Side-chain swaps in a nanobody against an SP-RING-type domain-containing protein

The nanobody covered a surface of the SP-RING-type domain-containing protein where helices, a short strand and loops met, mixing hydrophobic side chains with polar and acidic ones. Nothing was tested at the bench, so all structures and effects on binding are computed predictions.

Target sequence: KRWFQSNNDDSIQQTGILVSLKCPITFKRIQLPARGADCKHIQCFDLQSYLQLNCDRGTWRCPVCNNSAQLEGLEVDQYIWGILSGVNNNKMEVEEITIDPSANWKAHSRETDEEASLSSF

Starting nanobody: QVQLQESGGGLVQAGGSLRLSCAVSGSIIEILMADWYRQAPGKQRELVASLGPFDRTNYADSVKGRFTITRDNAKNTVYLQMNSLKPEDTAVYYCHALAVVLGRGLRLSFYWGQGTQVTVSS

Computed backbone of the complex, before any changes:
């Protein structure tokens, strides 16, 4: 949940982390954000897409970090899920967000003004 | 705790229909995948129908065209509609599901039901 504080070797603290709301498998909006138990990144993949990829003859490896992400160890990220729910419910066209050390987030836009005037959750 | 409870079994004449229900209760958030298995006396448990990611279905050859697996996420319930029943369909039917459950976090786990008897008389 608090990626800035859970990293033990934080000699330099970022002001924000850029996170995609698109699944690295399909490049479409994540519906249910998941990670494996051993993943060390905030980036999620879409749970149903991951299951579909691996059901037949998958290797069960995270598409972000390639660590083992076995079915029994998969976890849903409640923080990212809350963000996705808000973005989806308001029909926002947001593909990426920035998350700061206080777990506040804002939409990231490459060609428009910052979403600073829009409230985060 | 999460529990799966099958219902809807019973005695039915050949050619008849039954609808099995599998209600998922407890600290469940969502059913991700679900299966129905059956086990006839003296035989191994066999997969009958599955509901996979994005509601993709798969059926055993012996039941294709006669059985339909569905779900109602609002009720956390999985169904098996069984039509044109045959005496060979006599078995205990088991629900098996993969679900997101609330515990110390949101985790995925598999669960089995206790089974419901279906008896098809000739």
């Amino acid at each position: 949940k608090r990626w800035f504080q859970s990293n033990n070797d934080d000699s330099i603290q970022q002001t924000g982390i850029l996170v995609s709301l698109k699944c690295p498998i399909t490049f479409k909006r994540i519906q249910l954000p998941a990670r494996g138990a051993d993943c060390k990144h905030i980036q999620c993949f879409d749970l149903q897409s991951y299951l579909q990829l691996n059901c037949d003859r998958g290797t069960w490896r995270c598409p972000v970090c390639n660590n083992s992400a076995q079915l029994e160890g998969l976890e849903v990220d409640q923080y990212i899920w809350g963000i996705l729910s808000g973005v989806n419910n308001n029909k926002m066209e947001v593909e990426e967000i920035t998350i700061d050390p206080s777990a506040n987030w804002k939409a990231h836009s490459r060609e428009t003004d910052e979403e600073a005037s829009l409230s985060s959750f | 705790q999460v529990q799966l409870q099958e219902s809807g079994g019973g005695l039915v004449q050949a050619g008849g229909s039954l609808r099995l229900s599998c209600a998922v209760s407890g600290s469940i958030i969502e059913i991700l995948m679900a299966d129905w298995y059956r086990q006839a006396p003296g035989k191994q448990r066999e997969l009958v129908a599955s509901l996979g990611p994005f509601d993709r279905t798969n059926y055993a050859d012996s039941v294709k065209g006669r059985f339909t697996i569905t779900r109602d996420n609002a009720k956390n319930t999985v169904y098996l509609q069984m039509n044109s029943l045959k005496p060979e369909d006599t078995a205990v039917y088991y629900c098996h599901a993969l679900a997101v459950v609330l515990g110390r976090g949101l985790r995925l786990s598999f669960y089995w039901g206790q089974g419901t008897q279906v008896t098809v008389s000739s």

Numbering runs sequentially along each chain and follows no antibody scheme. Target residues are identified as such, and all others are the nanobody's. Each design was made from, and compared with, the best so far, called the working design.

1. The swap G105->R replaced a CDR3 glycine that had no lasting contact with the target. The variant was predicted to perform better than the starting nanobody and became the working design. R105 formed a salt bridge with target E75, and the backbone of R104 gained a hydrogen bond to target Q78. These gains probably outweighed the nearby positive charge of target R2.

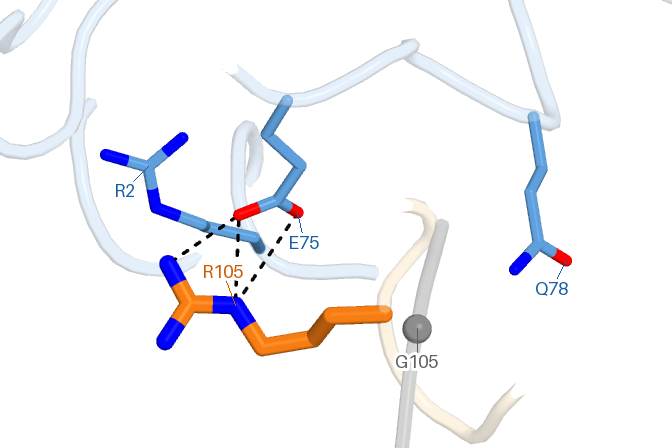
G105->R is shown with the old residue in gray, the new side chain in orange, and target R2, E75 and Q78 in blue. These views use one predicted model apiece and draw its polar contacts as dashes; only those that persist from model to model count as bonds in the text.

2. V100->A/R105->H shortened a valine resting on target V76 and replaced the arginine paired with target E75. In the model, this was a strongly affinity-reducing change. A100 lost steady contact and H105 only grazed the strand. Either loss could have contributed, and a new salt bridge from R56 to target D56 did not compensate.

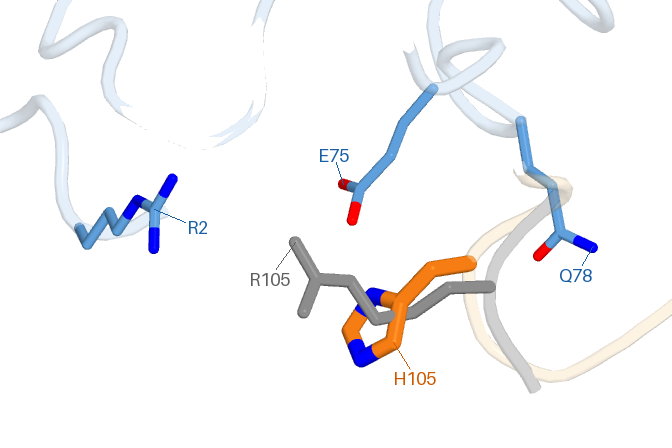
R105->H is shown with target R2, E75 and Q78.

3. F54->G/R105->Y removed the CDR2 ring lying against target Q48, S49 and Q52, along with the charge facing target E75. Predicted affinity fell sharply relative to the working design. The nanobody could not be placed reliably, so its new contacts were unknown. Giving up interactions in both loops may have been too costly.

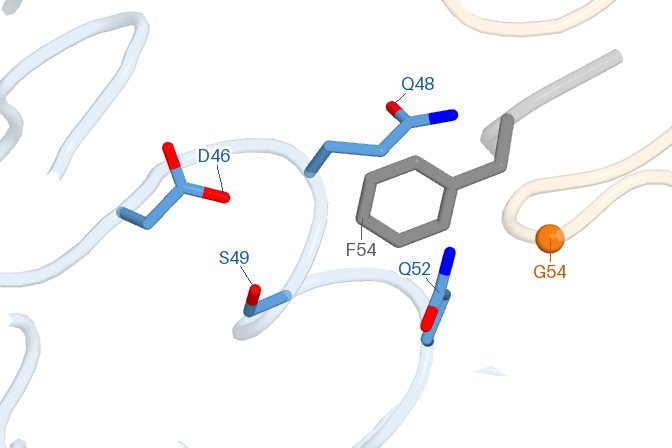
F54->G is shown with target D46, Q48, S49 and Q52.

4. L32->F/L106->G changed a CDR1 leucine touching target L47 and L51 and a CDR3 leucine touching target V76, Q78 and W81. The design was predicted to perform worse. F32 traded target L51 for target L32, and R104 lost its hydrogen bond. G106 kept its backbone bond to target V76 but none of the packing, a plausible though unisolated cause.

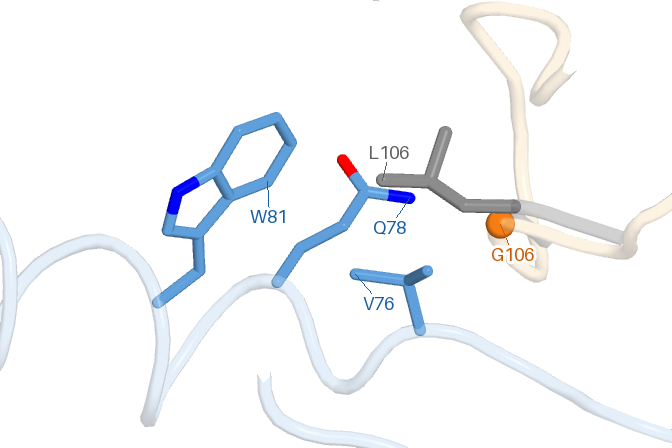
L106->G is shown with target V76, Q78 and W81.

5. P53->L/L98->V altered a CDR2 proline seated against target Q48, L51, Q52 and C55, and a CDR3 leucine that only brushed target L51 and L71. The pair was computed to be strongly affinity-reducing, and no dependable bound arrangement emerged. Leucine may have fitted poorly where the compact proline met the helix, although V98 could also have been responsible.

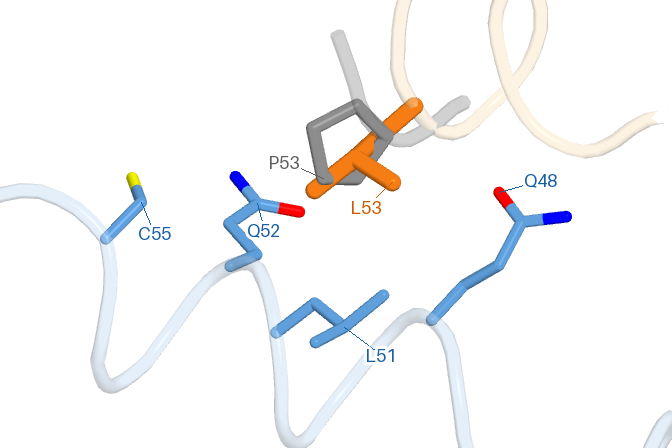
P53->L is shown with target Q48, L51, Q52 and C55.

6. E30->M/R107->E changed lightly engaged residues, the first near target L32 and Q48, the second alongside target E72 to E75. Predicted affinity was maintained, and the swaps were not kept. M30 packed against target L32 and W81, while E107 brought a like charge near target E75. R105 lost its packing there, and R104 its hydrogen bond. Gains and losses may have cancelled.

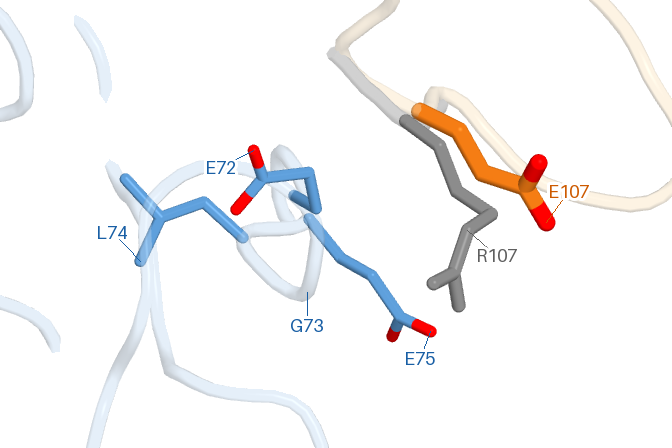
R107->E is shown with target E72, G73, L74 and E75.

7. F54->Y/R104->L added a hydroxyl to the ring on target Q48, S49 and Q52 and replaced an arginine whose backbone bonded to target Q78. The variant was predicted to perform worse than the working design. Y54 kept its packing and added hydrogen bonds to target D46 and S49, and L104 retained the backbone bond. The contacts did not explain the decline.

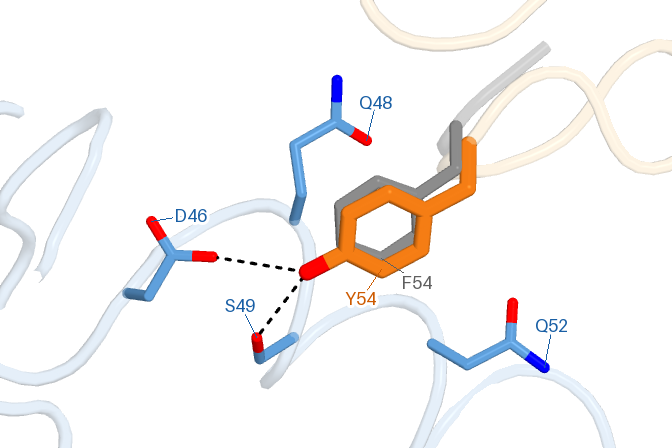
F54->Y is shown with target D46, Q48, S49 and Q52.

8. L106->R/L108->S put polar side chains in place of leucines, one covering target V76, Q78 and W81, the other target L47 and L74. The modelled effect was a large loss of affinity, with no trustworthy placement of the nanobody. This largely hydrophobic patch probably needed nonpolar partners to make the exclusion of water favorable.

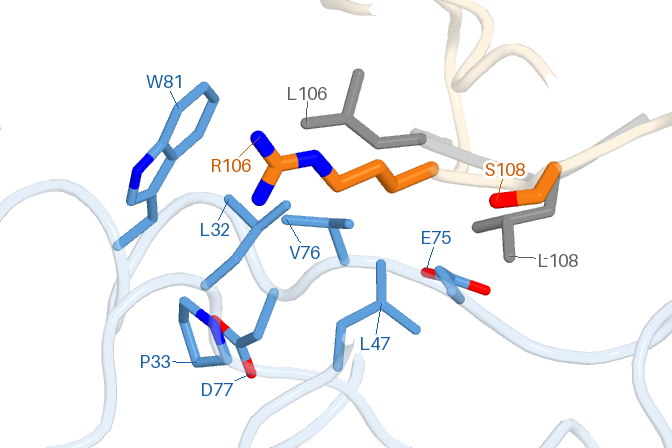
L106->R/L108->S is laid onto the earlier design's pose, beside target residues including L47, E75, V76 and W81.

9. R56->H/L106->K replaced a CDR2 arginine that skimmed target Q52 and the leucine on target V76, Q78 and W81. Computed affinity decreased greatly. H56 made no steady contact, but K106 kept the leucine's partners, and the backbone of G103 gained a bond to target Q78. Burying lysine's charge may have been costly even with contacts preserved, though the swaps were not separated.

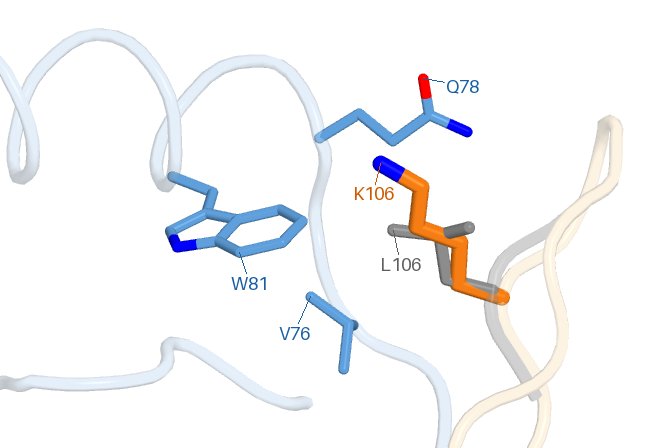
L106->K is shown with target V76, Q78 and W81.

10. F110->A removed a CDR3 ring that leaned on target L71. The variant was predicted to perform on par with the working design and was not adopted. A110 had no persistent contact, suggesting that the ring brought little net benefit in this setting.

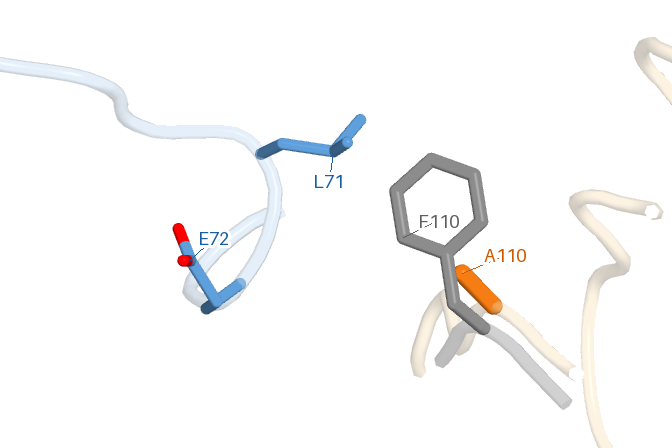
F110->A is shown with target L71 and E72.

11. I29->Y enlarged a CDR1 residue touching target W81. The swap was affinity-neutral in the model and was set aside. Y29 reached target L32 as well as W81, and R56 formed a salt bridge with target D56. These additions may have been too peripheral to matter.

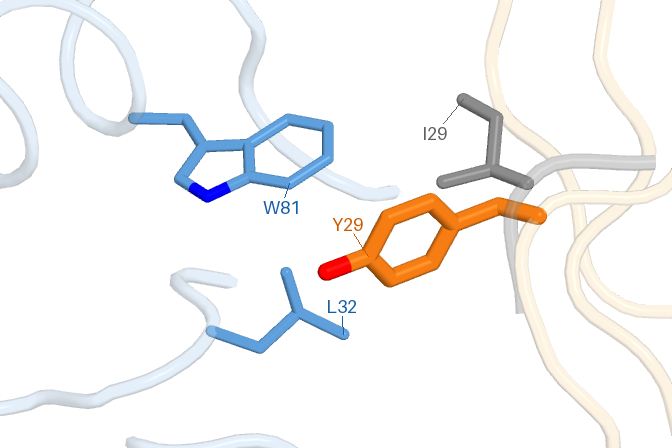
I29->Y is shown with target L32 and W81.

12. I29->E/F54->L placed a charge at the position touching target W81 and replaced the ring on target Q48, S49 and Q52. Predicted affinity decreased. E29 still met the tryptophan, while L54 made a backbone hydrogen bond to target Q48 but lost target S49. Either a carboxylate against an aromatic surface or reduced coverage of the helix could have accounted for this.

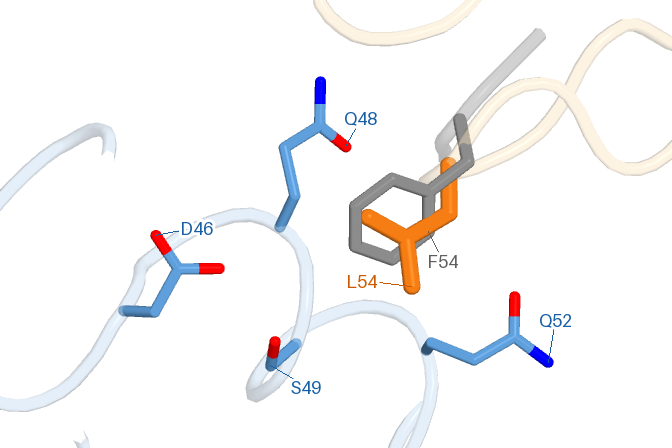
F54->L is shown with target D46, Q48, S49 and Q52.

13. P53->A/L98->I changed the proline on target Q48, L51, Q52 and C55 and the leucine lightly touching target L51 and L71. The design was predicted to perform far worse. A53 lost target C55, I98 only grazed target L71, and F110 gained contact with target E72. Such modest shifts hardly explained the drop. Lost proline rigidity or branching close to the backbone at position 98 might have disturbed the loops.

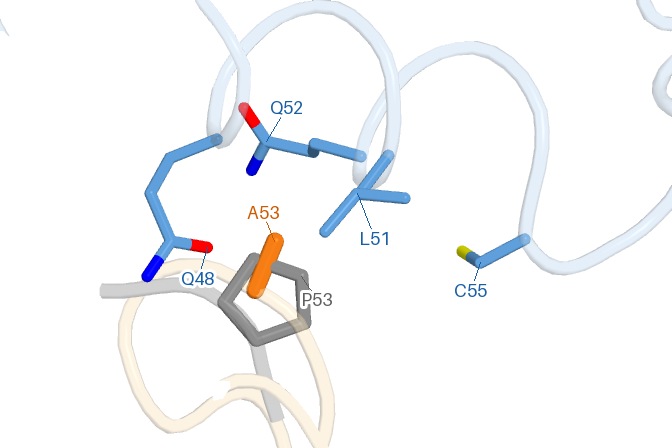
P53->A is shown with target Q48, L51, Q52 and C55.

14. L98->M/G103->N altered CDR3 residues in only glancing contact, the leucine with target L51 and L71 and the glycine with target Q78. The change was computed to be strongly affinity-reducing, and the complex was too uncertain for contacts to be read. Either position may have mattered for loop shape, since glycine permits unusual turns and methionine packs differently from leucine.

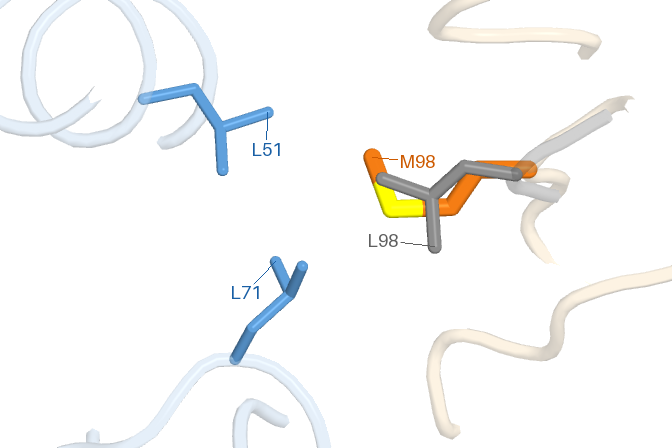
L98->M is shown with target L51 and L71.

15. V100->P/R107->I replaced the valine on target V76 and the arginine lying loosely along target E72 to E75. Predicted affinity fell steeply. P100 still touched target V76, and I107 packed against target G73 and E75, so lost packing was no explanation. Proline may have strained the backbone, or the positive charge near the target's glutamates may have been missed.

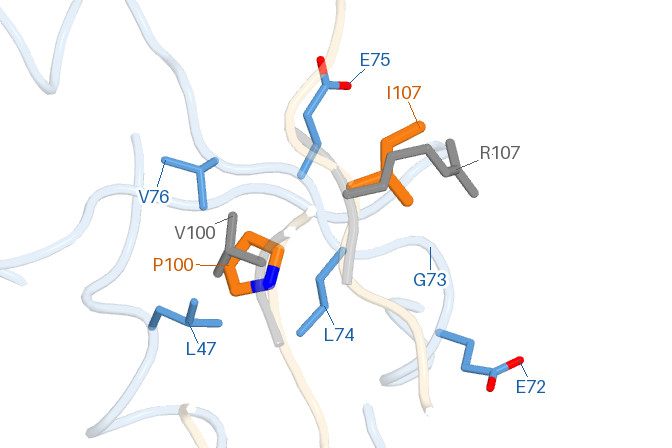
V100->P/R107->I is shown with target L47 and E72 to V76.

16. V100->I/L108->V enlarged the residue on target V76 and shortened the one on target L47 and L74. The variant was predicted to perform better and became the working design, retaining R105. I100 stayed on target V76, and V108 packed against target L74 and formed a backbone hydrogen bond with it. M33 and L98 gained packing on target L51, although R104 lost its hydrogen bond. Together the swaps may have seated CDR3 better, as both new residues favor strand conformations.

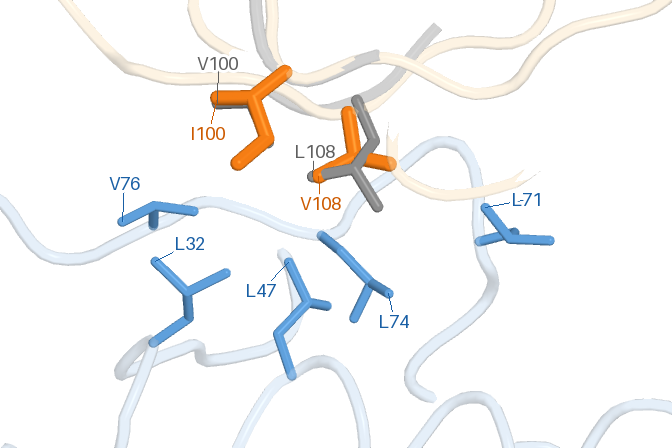
V100->I/L108->V is shown with target L32, L47, L71, L74 and V76.

17. F54->Y/R104->T changed the ring on target Q48, S49 and Q52 and an arginine now just skirting target Q78. The pair was affinity-reducing in the model. Y54 added hydrogen bonds to target S49, and T104 remained marginal. Stripping water from the hydroxyl might have cost more than those bonds returned, but as in design 7, the loss of R104 could equally have been responsible.

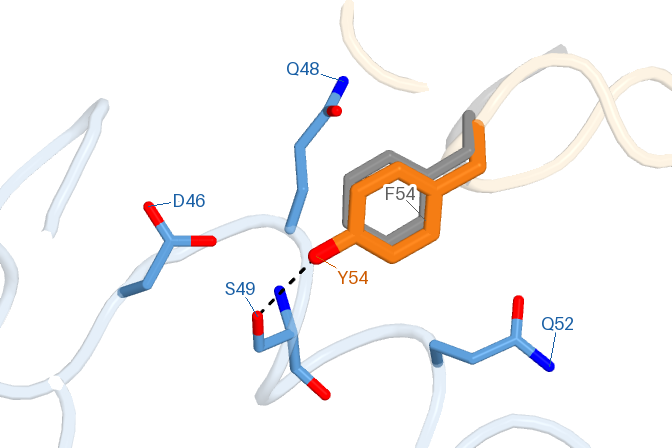
F54->Y is shown with target D46, Q48, S49 and Q52.

18. L98->A/F110->A trimmed a leucine now packed against target L51 and L71 and the ring on target L71. Predicted affinity increased greatly, and both swaps were kept. A98 still touched target L71, now joined by M33 and V108. The backbones of V108 and A110 gained hydrogen bonds to target G73 and E72, respectively, while I29 left target W81, and M33 and P53 left target C55. Removing bulk probably let CDR3 settle closer to the strand. F110->A alone had been neutral in design 10, but that was a different background, so L98->A could not take sole credit.

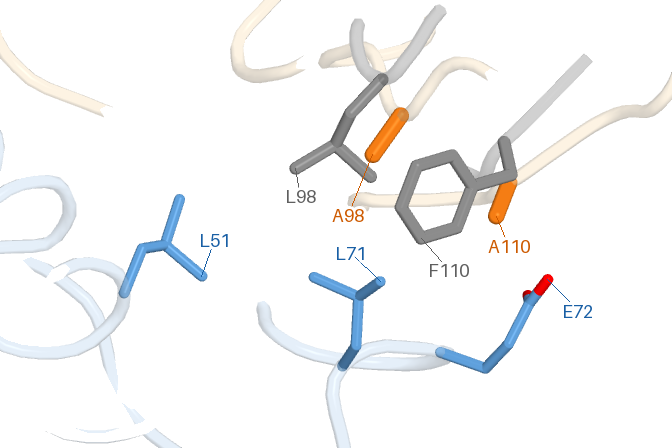
L98->A/F110->A is shown with target L51, L71 and E72.

Design 18 was the best overall. It carried L98->A/V100->I/G105->R/L108->V/F110->A and was predicted to bind far better than the starting nanobody, with a confidently modelled interface.

Final nanobody: QVQLQESGGGLVQAGGSLRLSCAVSGSIIEILMADWYRQAPGKQRELVASLGPFDRTNYADSVKGRFTITRDNAKNTVYLQMNSLKPEDTAVYYCHAAAIVLGRRLRVSAYWGQGTQVTVSS

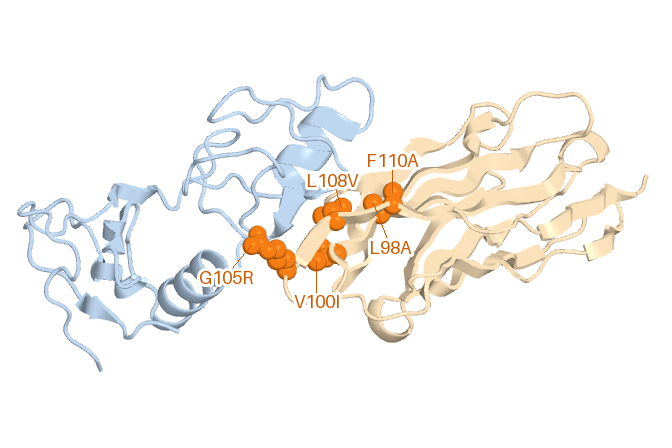
The final complex is shown with the target in pale blue, the nanobody in pale orange, and side chains that differ from the start as orange spheres.

The predictions favored a binder whose CDR3 ran along the target's strand, pairing backbone with backbone from L106 to target V76 and from V108 to target G73 and L74. Medium-sized aliphatic side chains at 100, 106 and 108 covered the patch formed by target L47, L71, L74, V76 and W81, and alanines together at 98 and 110 appeared to leave room for this fit. Positive charge suited target E75, which formed salt bridges with R105 and R107 in the final model, though only the benefit of R105 was isolated. On the neighboring helix, the favored design kept nonpolar L32 and M33, compact P53 and aromatic F54.

The predictions disfavored designs with a charge or glycine at 106, serine at 108, alanine or proline at 100, other sizeable hydrophobic residues at 98, or replacements for P53, F54 or R105, although each warning came from paired swaps. Extra contacts from positions 29 and 30 brought no net gain. Overall, the models favored close backbone pairing, nonpolar cover without excess bulk, and an arginine facing target E75.